# A nanobody against a fibronectin type III domain-containing protein

How can a binder hold a surface where acidic side chains lie among small polar groups and scattered hydrophobic patches? It must cover the nonpolar parts while offering hydrogen bonds to any polar group it takes out of water. That is the problem posed by this site on a fibronectin type III domain-containing protein from the Bacteroidota/Chlorobiota group, and the binder is a nanobody (VHH) of 112 residues. All structures and binding outcomes here are computed, and none is measured in an assay.

Target sequence: MAFLAGCGGAGANGDEDGNGDRDGDEPTAPAAPSGLEGTSLDGAVELTWEAVEEAEEYDVYRDTESGVDASGEPLVEGRSETGYTDDSAENGTTYYYVVTAVGAEGNESDPSGEVEKTPFDEPPSRPE

Starting nanobody: EVQLVESGGGLVQAGGSLRLSCVASGIILGLKNMAWYRQPPGNERDWVATIALFGIRYADSVKGRFTVSRDNAKNTLYLQMNSLEPEDTATYYCWDYNRFIWGQGTLVTVSS

This is the structural model for those sequences.
Amino acid sequence: MAFLAGCGGAGANGDEDGNGDRDGDEPTAPAAPSGLEGTSLDGAVELTWEAVEEAEEYDVYRDTESGVDASGEPLVEGRSETGYTDDSAENGTTYYYVVTAVGAEGNESDPSGEVEKTPFDEPPSRPE
Amino acid sequence: EVQLVESGGGLVQAGGSLRLSCVASGIILGLKNMAWYRQPPGNERDWVATIALFGIRYADSVKGRFTVSRDNAKNTLYLQMNSLEPEDTATYYCWDYNRFIWGQGTLVTVSS
Repeated sequence: MAFLAGCGGAGANGDEDGNGDRDGDEPTAPAAPSGLEGTSLDGAVELTWEAVEEAEEYDVYRDTESGVDASGEPLVEGRSETGYTDDSAENGTTYYYVVTAVGAEGNESDPSGEVEKTPFDEPPSRPE
Repeated sequence: EVQLVESGGGLVQAGGSLRLSCVASGIILGLKNMAWYRQPPGNERDWVATIALFGIRYADSVKGRFTVSRDNAKNTLYLQMNSLEPEDTATYYCWDYNRFIWGQGTLVTVSS
């Protein structure tokens, strides 16, 4: 049986899992990000989330249907900041977002809670 | 209550420059997501630029000529307008995406 040696130097556990002697545990991914919030802008959605202690980077995922699949291609990857402005969003279209944290070993967390936002091109009420 | 007040408009020759200010008054902890819009005489309001926490966007018609900036110590949003053209003639308004408020506008007239 072919095995991938997934253990790095940090946090490695010894457990038997096929050919490799490791503790049955894979390297620990960071916790899923929390506090994901969005703000609807004209032609954009601004996202913010809370920092995750063990995260090196964050990946942002978007879909037009709820249940965003964080195993697919991210909207943006490798963010070191705890926010992102999605300026590819179309006004009037509803988008769903999740964020994952990525640790130093490249392990990706479970996705955050999902937020739903619809950007718009006209703020309410006009000046006279 | 928070109010936005624009200033810096006026009459300017084509090719000239102006800097507009939008000062937020009242009790405020700084500006976040803000925009400039403009309304040419007799026309609908057009988006000009947005300054968000993580990005700045400009309408294609102003890219390279206009620069938006923010000074949160003064609760002020700026629009630096260079290489002005007659088509830039409009009343310019600031908009706060977080508080859903407009300023009252400042008129810019660009003549040839």

Residues are numbered sequentially along each chain, without an antibody numbering scheme. In the starting model, the nanobody's CDR1 loop touches target Leu41, CDR2 lies along the strand bearing target Glu46, and CDR3 and the framework meet target Asp42, Phe120, Pro123 and Pro124. Each variant is compared with the parent sequence, meaning the best design up to that point.

Variant 1. If Tyr97Arg is made in CDR3, the binder is predicted to bind far worse. The parent's tyrosine rests against target Leu41 and Phe120 and hydrogen-bonds to the backbone of target Asp42. With arginine, the complex cannot be modelled reliably, so there are no new contacts to read. A flexible, charged chain is probably a poor substitute for a ring between hydrophobic neighbours, even on an acidic target. Tyr97 stays.

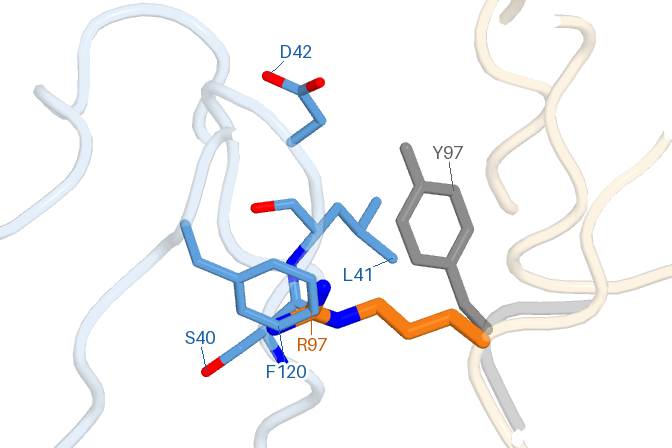
Tyr97Arg laid onto the parent's pose near target Ser40, Leu41, Asp42 and Phe120, with the old side chain gray, the new one orange and target residues blue. Throughout, dashed lines are the polar contacts of just the one model drawn; the discussion ignores those that don't recur across predictions.

Variant 2. Here Asn98Ser, also in CDR3, is examined, and predicted binding is diminished by it. The asparagine only grazes target Thr39, and the serine variant has no dependable placement on the target. Shortening the side chain may remove what little reach it has, though so faint a contact hardly explains the loss. The parent is kept.

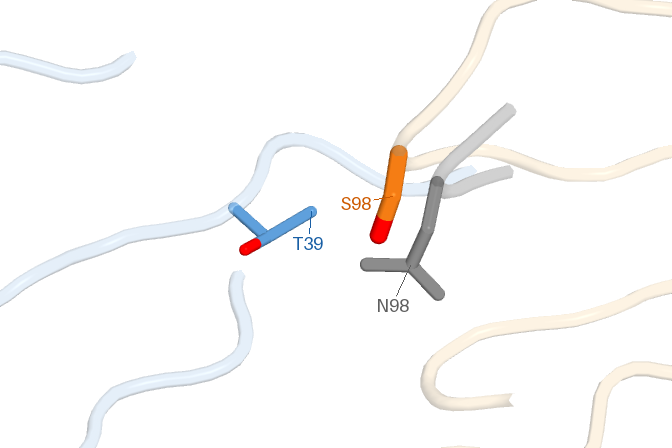
Asn98Ser beside target Thr39.

Variant 3. With Tyr97Trp in place, the binder is expected to bind worse, and its position on the target becomes uncertain. Tryptophan offers an aromatic face for target Leu41 and Phe120, which may be why the penalty is milder than with arginine. It is bulkier than tyrosine, however, and lacks the hydroxyl that presumably reaches the target's Asp42 backbone. The mutation is dropped.

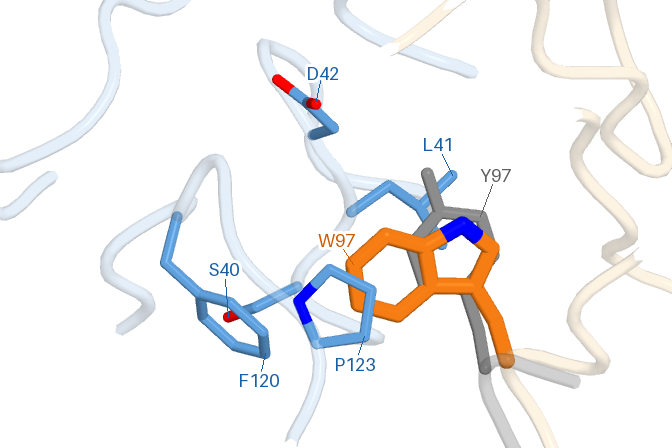
Tyr97Trp among target Ser40, Leu41, Asp42, Phe120 and Pro123.

Variant 4. The Asn33His mutation in CDR1 boosts predicted affinity. Asparagine lies against target Leu41 alone, whereas histidine keeps that contact, extends to target Thr39 and Glu46, and hydrogen-bonds to the glutamate. The imidazole ring seems suited to this mixed patch because it combines a flat face for the leucine with a nitrogen donor for the carboxylate. This variant becomes the parent sequence.

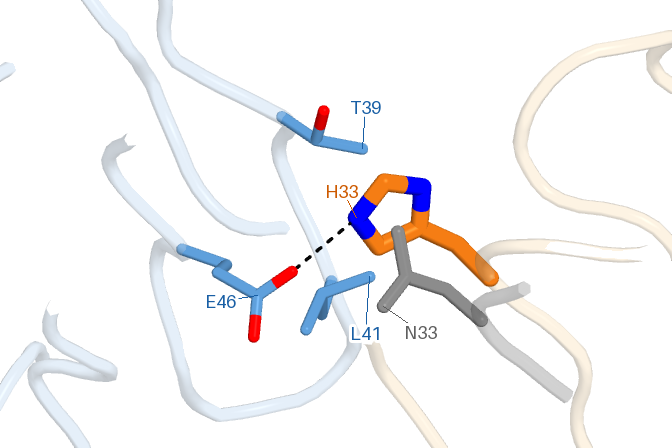
Asn33His with target Thr39, Leu41 and Glu46.

Variant 5. The Phe54Arg form of the binder is predicted to grip the target far less tightly. In CDR2, Phe54 makes a backbone hydrogen bond to target Glu46 and spreads over Glu46, Thr48, Glu81, Thr82 and Gly83. The glutamates might seem to invite arginine, yet no credible complex emerges. The likely lesson is that this patch offers a shallow platform for a ring, and complementary charge cannot replace that fit. Phe54 is retained.

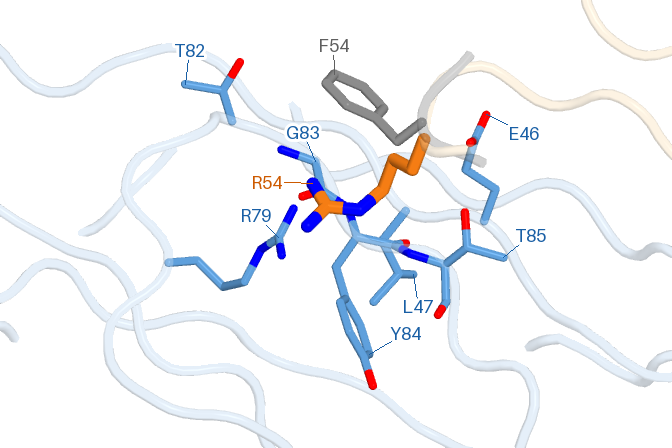
Phe54Arg laid onto the parent's pose, with target Glu46, Leu47, Arg79, Thr82, Gly83, Tyr84 and Thr85.

Variant 6. If Ala52Pro is made in CDR2, modelled binding falls sharply, and the binder's placement is unresolved. The alanine only brushes target Leu41 and Glu46, but it immediately precedes binder residues 53 and 54, whose backbone bonds to Glu46. Proline removes an amide hydrogen and restricts backbone angles, so it may distort that stretch. The parent is unchanged.

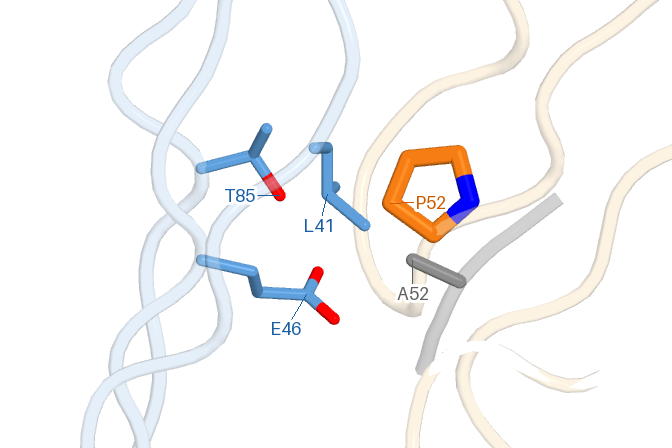
Ala52Pro near target Leu41, Glu46 and Thr85.

Variant 7. Here Ala52Tyr is examined, and predicted binding is greatly diminished, again without a trustworthy model of the complex. The alanine's light contact with target Leu41 and Glu46 need not mean that there is room to fill. Taken together, proline and tyrosine suggest that this position needs a small residue that leaves the loop's shape undisturbed. Ala52 stays.

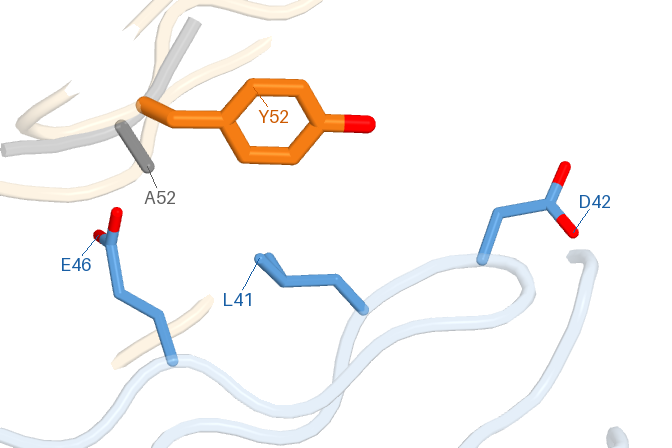
Ala52Tyr near target Leu41, Asp42 and Glu46.

Variant 8. With Gly55Asn in CDR2, the binder is expected to bind about as well as the parent. Glycine skims target Glu46 and Thr85, while asparagine settles against Thr85. Elsewhere, binder Tyr37 loses its hydrogen bond to target Asp42, and binder Phe54 loses contact with target Glu81. The local gain and these losses may cancel, and the mutation is not carried forward.

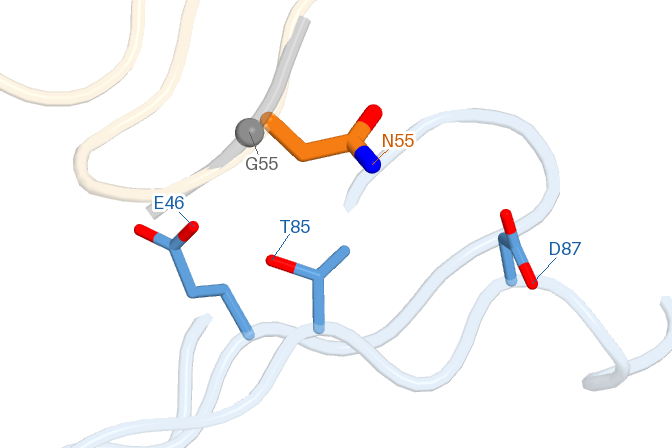
Gly55Asn with target Glu46, Thr85 and Asp87.

Variant 9. The Tyr97Glu mutation severely compromises predicted affinity, leaving no reliable binding geometry. It removes the ring that covers target Leu41 and Phe120. In the parent's arrangement, the carboxylate would sit near those nonpolar groups and the acidic Asp42, plausibly incurring both desolvation and repulsion. Neither sign of charge has served here, and tyrosine remains.

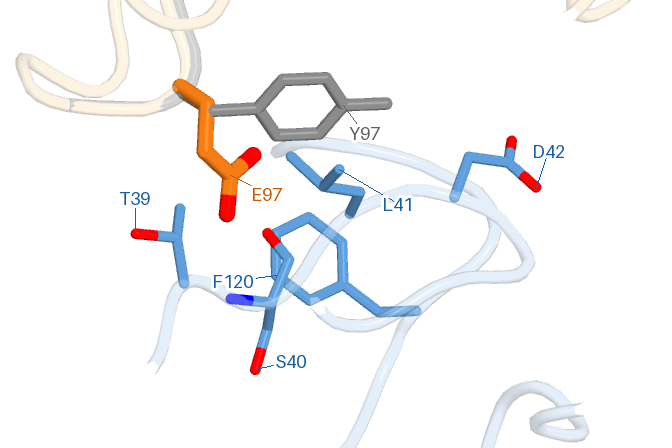
Tyr97Glu laid onto the parent's pose, with target Thr39, Ser40, Leu41, Asp42 and Phe120.

Variant 10. The Tyr97Val form is predicted to grip the target much less tightly, and it cannot be placed with confidence. Valine is hydrophobic, but it is probably too short to span target Leu41 and Phe120, and its side chain cannot bond to the Asp42 backbone. Nonpolar character alone appears insufficient, so the parent stands.

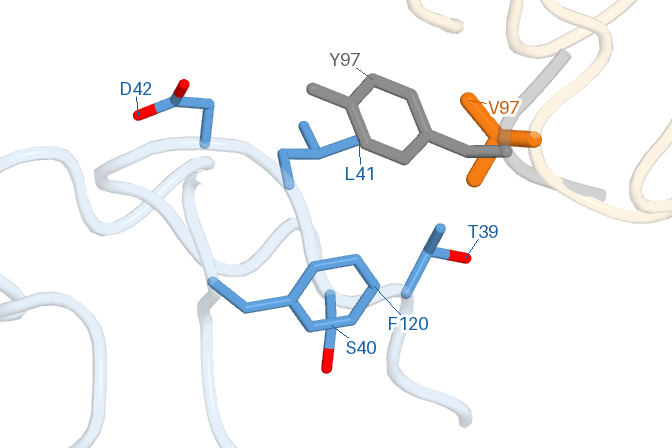
Tyr97Val among target Thr39, Ser40, Leu41, Asp42 and Phe120.

Variant 11. If His33Thr is made, the binder is predicted to bind far worse, with no well-defined complex. Histidine touches target Thr39, Leu41 and Glu46 and hydrogen-bonds to the last. Threonine can also donate a hydrogen bond, but its short, branched side chain probably cannot cover that distance. Comparing asparagine, histidine and threonine suggests that reach and a flat shape matter alongside polarity. His33 is kept.

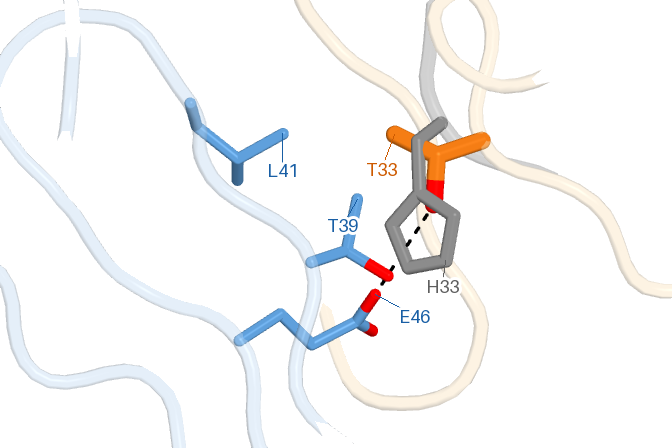
His33Thr with target Thr39, Leu41 and Glu46.

Variant 12. Here Leu53His in CDR2 is examined, and predicted binding is essentially unaffected. Both residues hydrogen-bond to target Glu46 through the main chain, an interaction that needs no particular side chain. Binder Tyr97 also picks up contact with target Asp42, without evident benefit. The parent keeps its leucine.

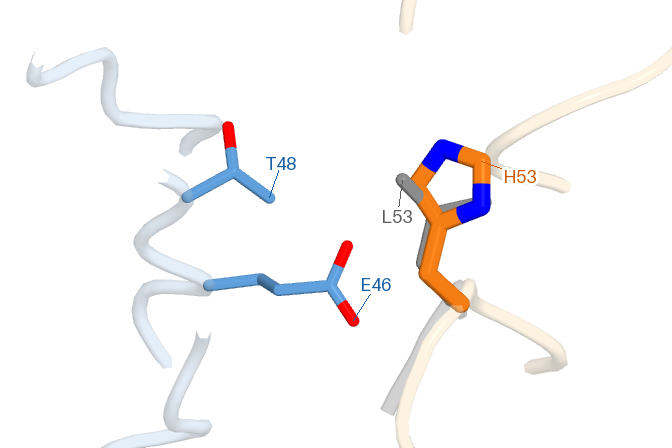
Leu53His near target Glu46 and Thr48.

Variant 13. With Asn98Lys in place, the binder is expected to bind better. Where asparagine grazes target Thr39, lysine lies against it and forms a hydrogen bond, although binder His33 loses its packing against target Glu46. Since serine does worse and lysine better, length is a reasonable explanation. Positive charge may also suit this acidic target, but no salt bridge appears. This variant becomes the parent sequence.

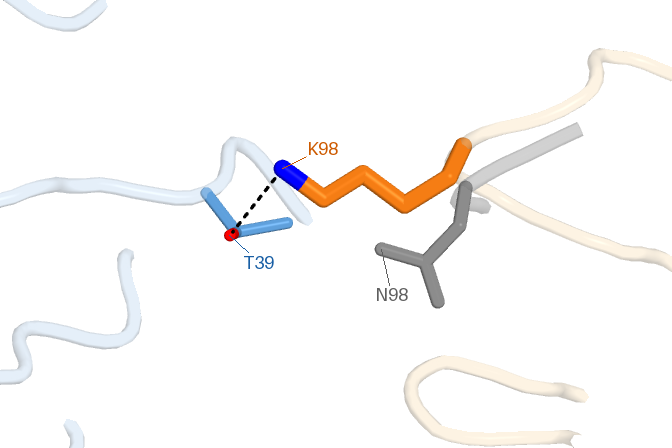
Asn98Lys beside target Thr39.

Variant 14. The Tyr97Glu mutation, now made alongside Lys98, again severely compromises predicted affinity. In this parent, the tyrosine contacts target Leu41, Asp42 and Phe120 and retains its bond to the Asp42 backbone. Glutamate once more yields no convincing complex, so a neighbouring positive charge apparently cannot make up for the missing ring and hydroxyl. Tyr97 stays.

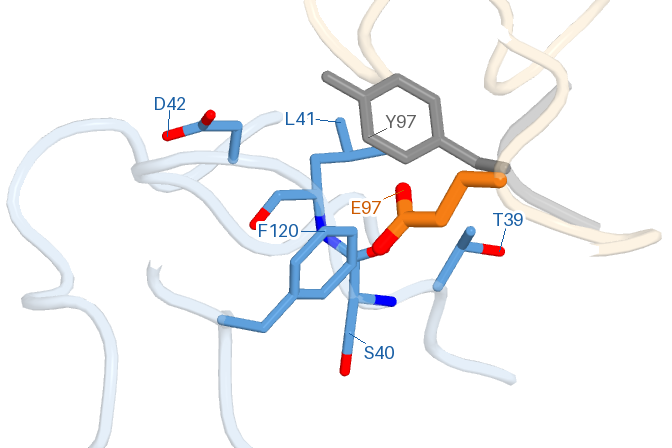
Tyr97Glu laid onto the pose of the Lys98 parent, with target Thr39, Ser40, Leu41, Asp42 and Phe120.

Variant 15. The Phe54Trp form is predicted to grip the target about as tightly as the parent. Tryptophan preserves the backbone bond to target Glu46 and covers Glu46, Glu81, Thr82 and Gly83, though no longer Thr48. Elsewhere, binder framework Arg45 comes close to the like-charged target Arg126. Set beside the arginine variant, this supports a preference for an aromatic face, with no apparent reward for extra size. Phe54 remains.

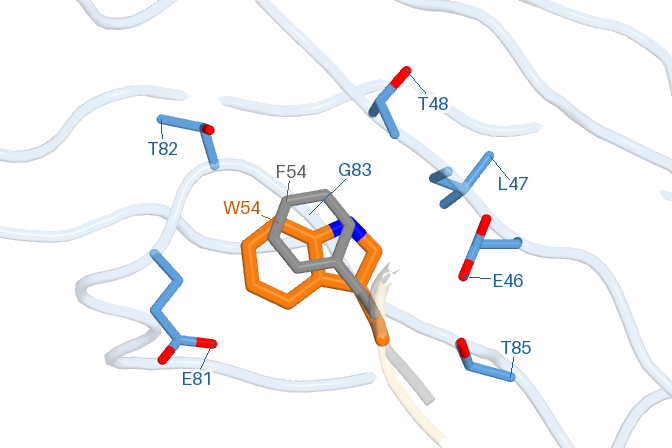
Phe54Trp with target Glu46, Leu47, Thr48, Glu81, Thr82, Gly83 and Thr85.

Variant 16. If Leu53Asn is made, the binder is predicted to bind about equally well. Asparagine reproduces both the leucine's backbone bond and its packing against target Glu46. With leucine, histidine and asparagine performing alike, this position seems to contribute mainly through its backbone. The parent is unchanged.

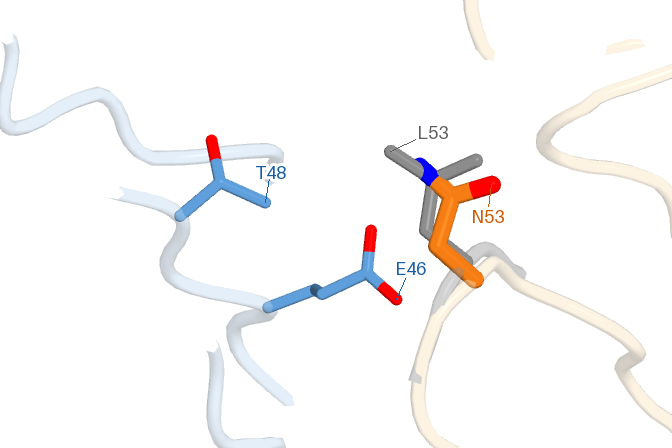
Leu53Asn near target Glu46 and Thr48.

Variant 17. Here Arg57Leu in CDR2 is examined, and predicted binding is enhanced by it. Arginine hydrogen-bonds to the backbone of target Asp42, whereas leucine gives up that bond and rests against target Asp87. Binder Gly55 gains a backbone hydrogen bond to target Thr85, while binder Leu53 stops packing against target Glu46 and binder Lys98 loses its bond to target Thr39. Leucine has no special attraction to an aspartate, so the benefit may come from a shorter, uncharged side chain letting CDR2 settle against the Thr85 strand. This variant becomes the parent sequence.

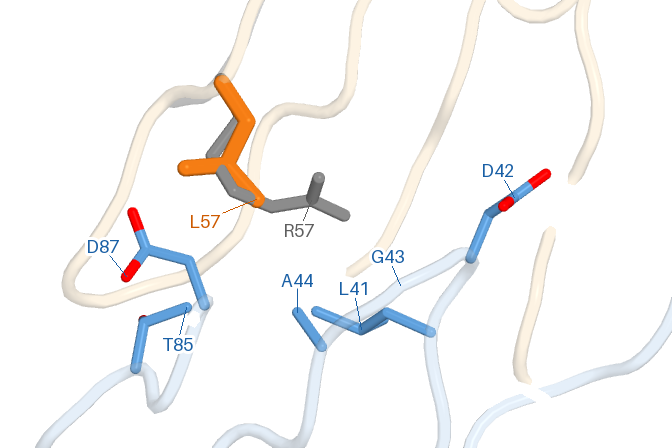
Arg57Leu with target Leu41, Asp42, Gly43, Ala44, Thr85 and Asp87.

Variant 18. With Gly55Ala in place, the binder is expected to bind about the same. Glycine's backbone bond to target Thr85 gives way to alanine packing on that residue. Binder Gln104 gains a backbone hydrogen bond to target Arg126, and binder Phe54 loses contact with target Thr48. As with asparagine at position 55, contacts are exchanged without clear profit, and glycine stays.

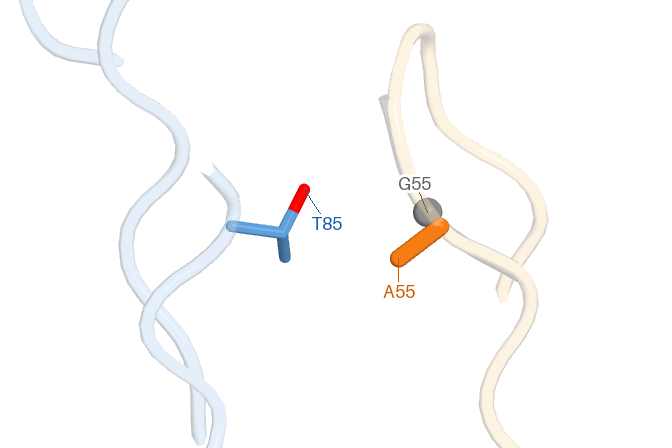
Gly55Ala beside target Thr85.

The best design overall is Asn33His/Arg57Leu/Asn98Lys. It is predicted to bind far better than the starting nanobody, and its interface is modelled with confidence.

Final nanobody: EVQLVESGGGLVQAGGSLRLSCVASGIILGLKHMAWYRQPPGNERDWVATIALFGILYADSVKGRFTVSRDNAKNTLYLQMNSLEPEDTATYYCWDYKRFIWGQGTLVTVSS

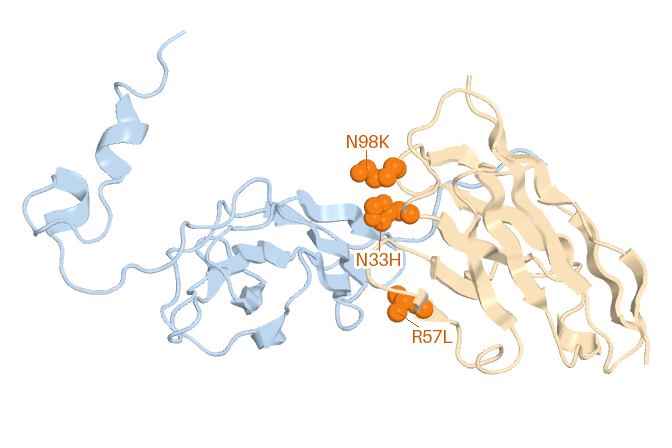
The whole final complex, with the target pale blue, the binder pale orange and the side chains that differ from the start as orange spheres.

The predictions favor a binder that covers the target's nonpolar patches with rings and places hydrogen bonds at their edges. Binder position 97 wants tyrosine, spanning target Leu41 and Phe120 and bonding to the Asp42 backbone. Position 33 does best with histidine, which covers target Thr39 and Leu41 and bonds to Glu46. Position 54 wants an aromatic side chain, phenylalanine or tryptophan, over the target's Glu81 to Gly83 stretch. Long-reaching lysine suits position 98 beside target Thr39, and leucine is preferred to arginine at position 57.

Binder positions 53 and 55 bond through their backbones to target Glu46 and Thr85 and tolerate the substitutions tried. Binder Tyr37 and Trp47 meet target Asp42, while Trp95 and Trp102 cover target Pro123 and Pro124, though their importance is untested because none is varied.

The predictions argue against replacing Tyr97, against proline or a bulky ring at position 52, and against short side chains such as threonine at 33 or serine at 98. They also give no support to adding arginine simply because the target is acidic: at this site, shape and well-placed hydrogen bonds appear to matter more than net charge.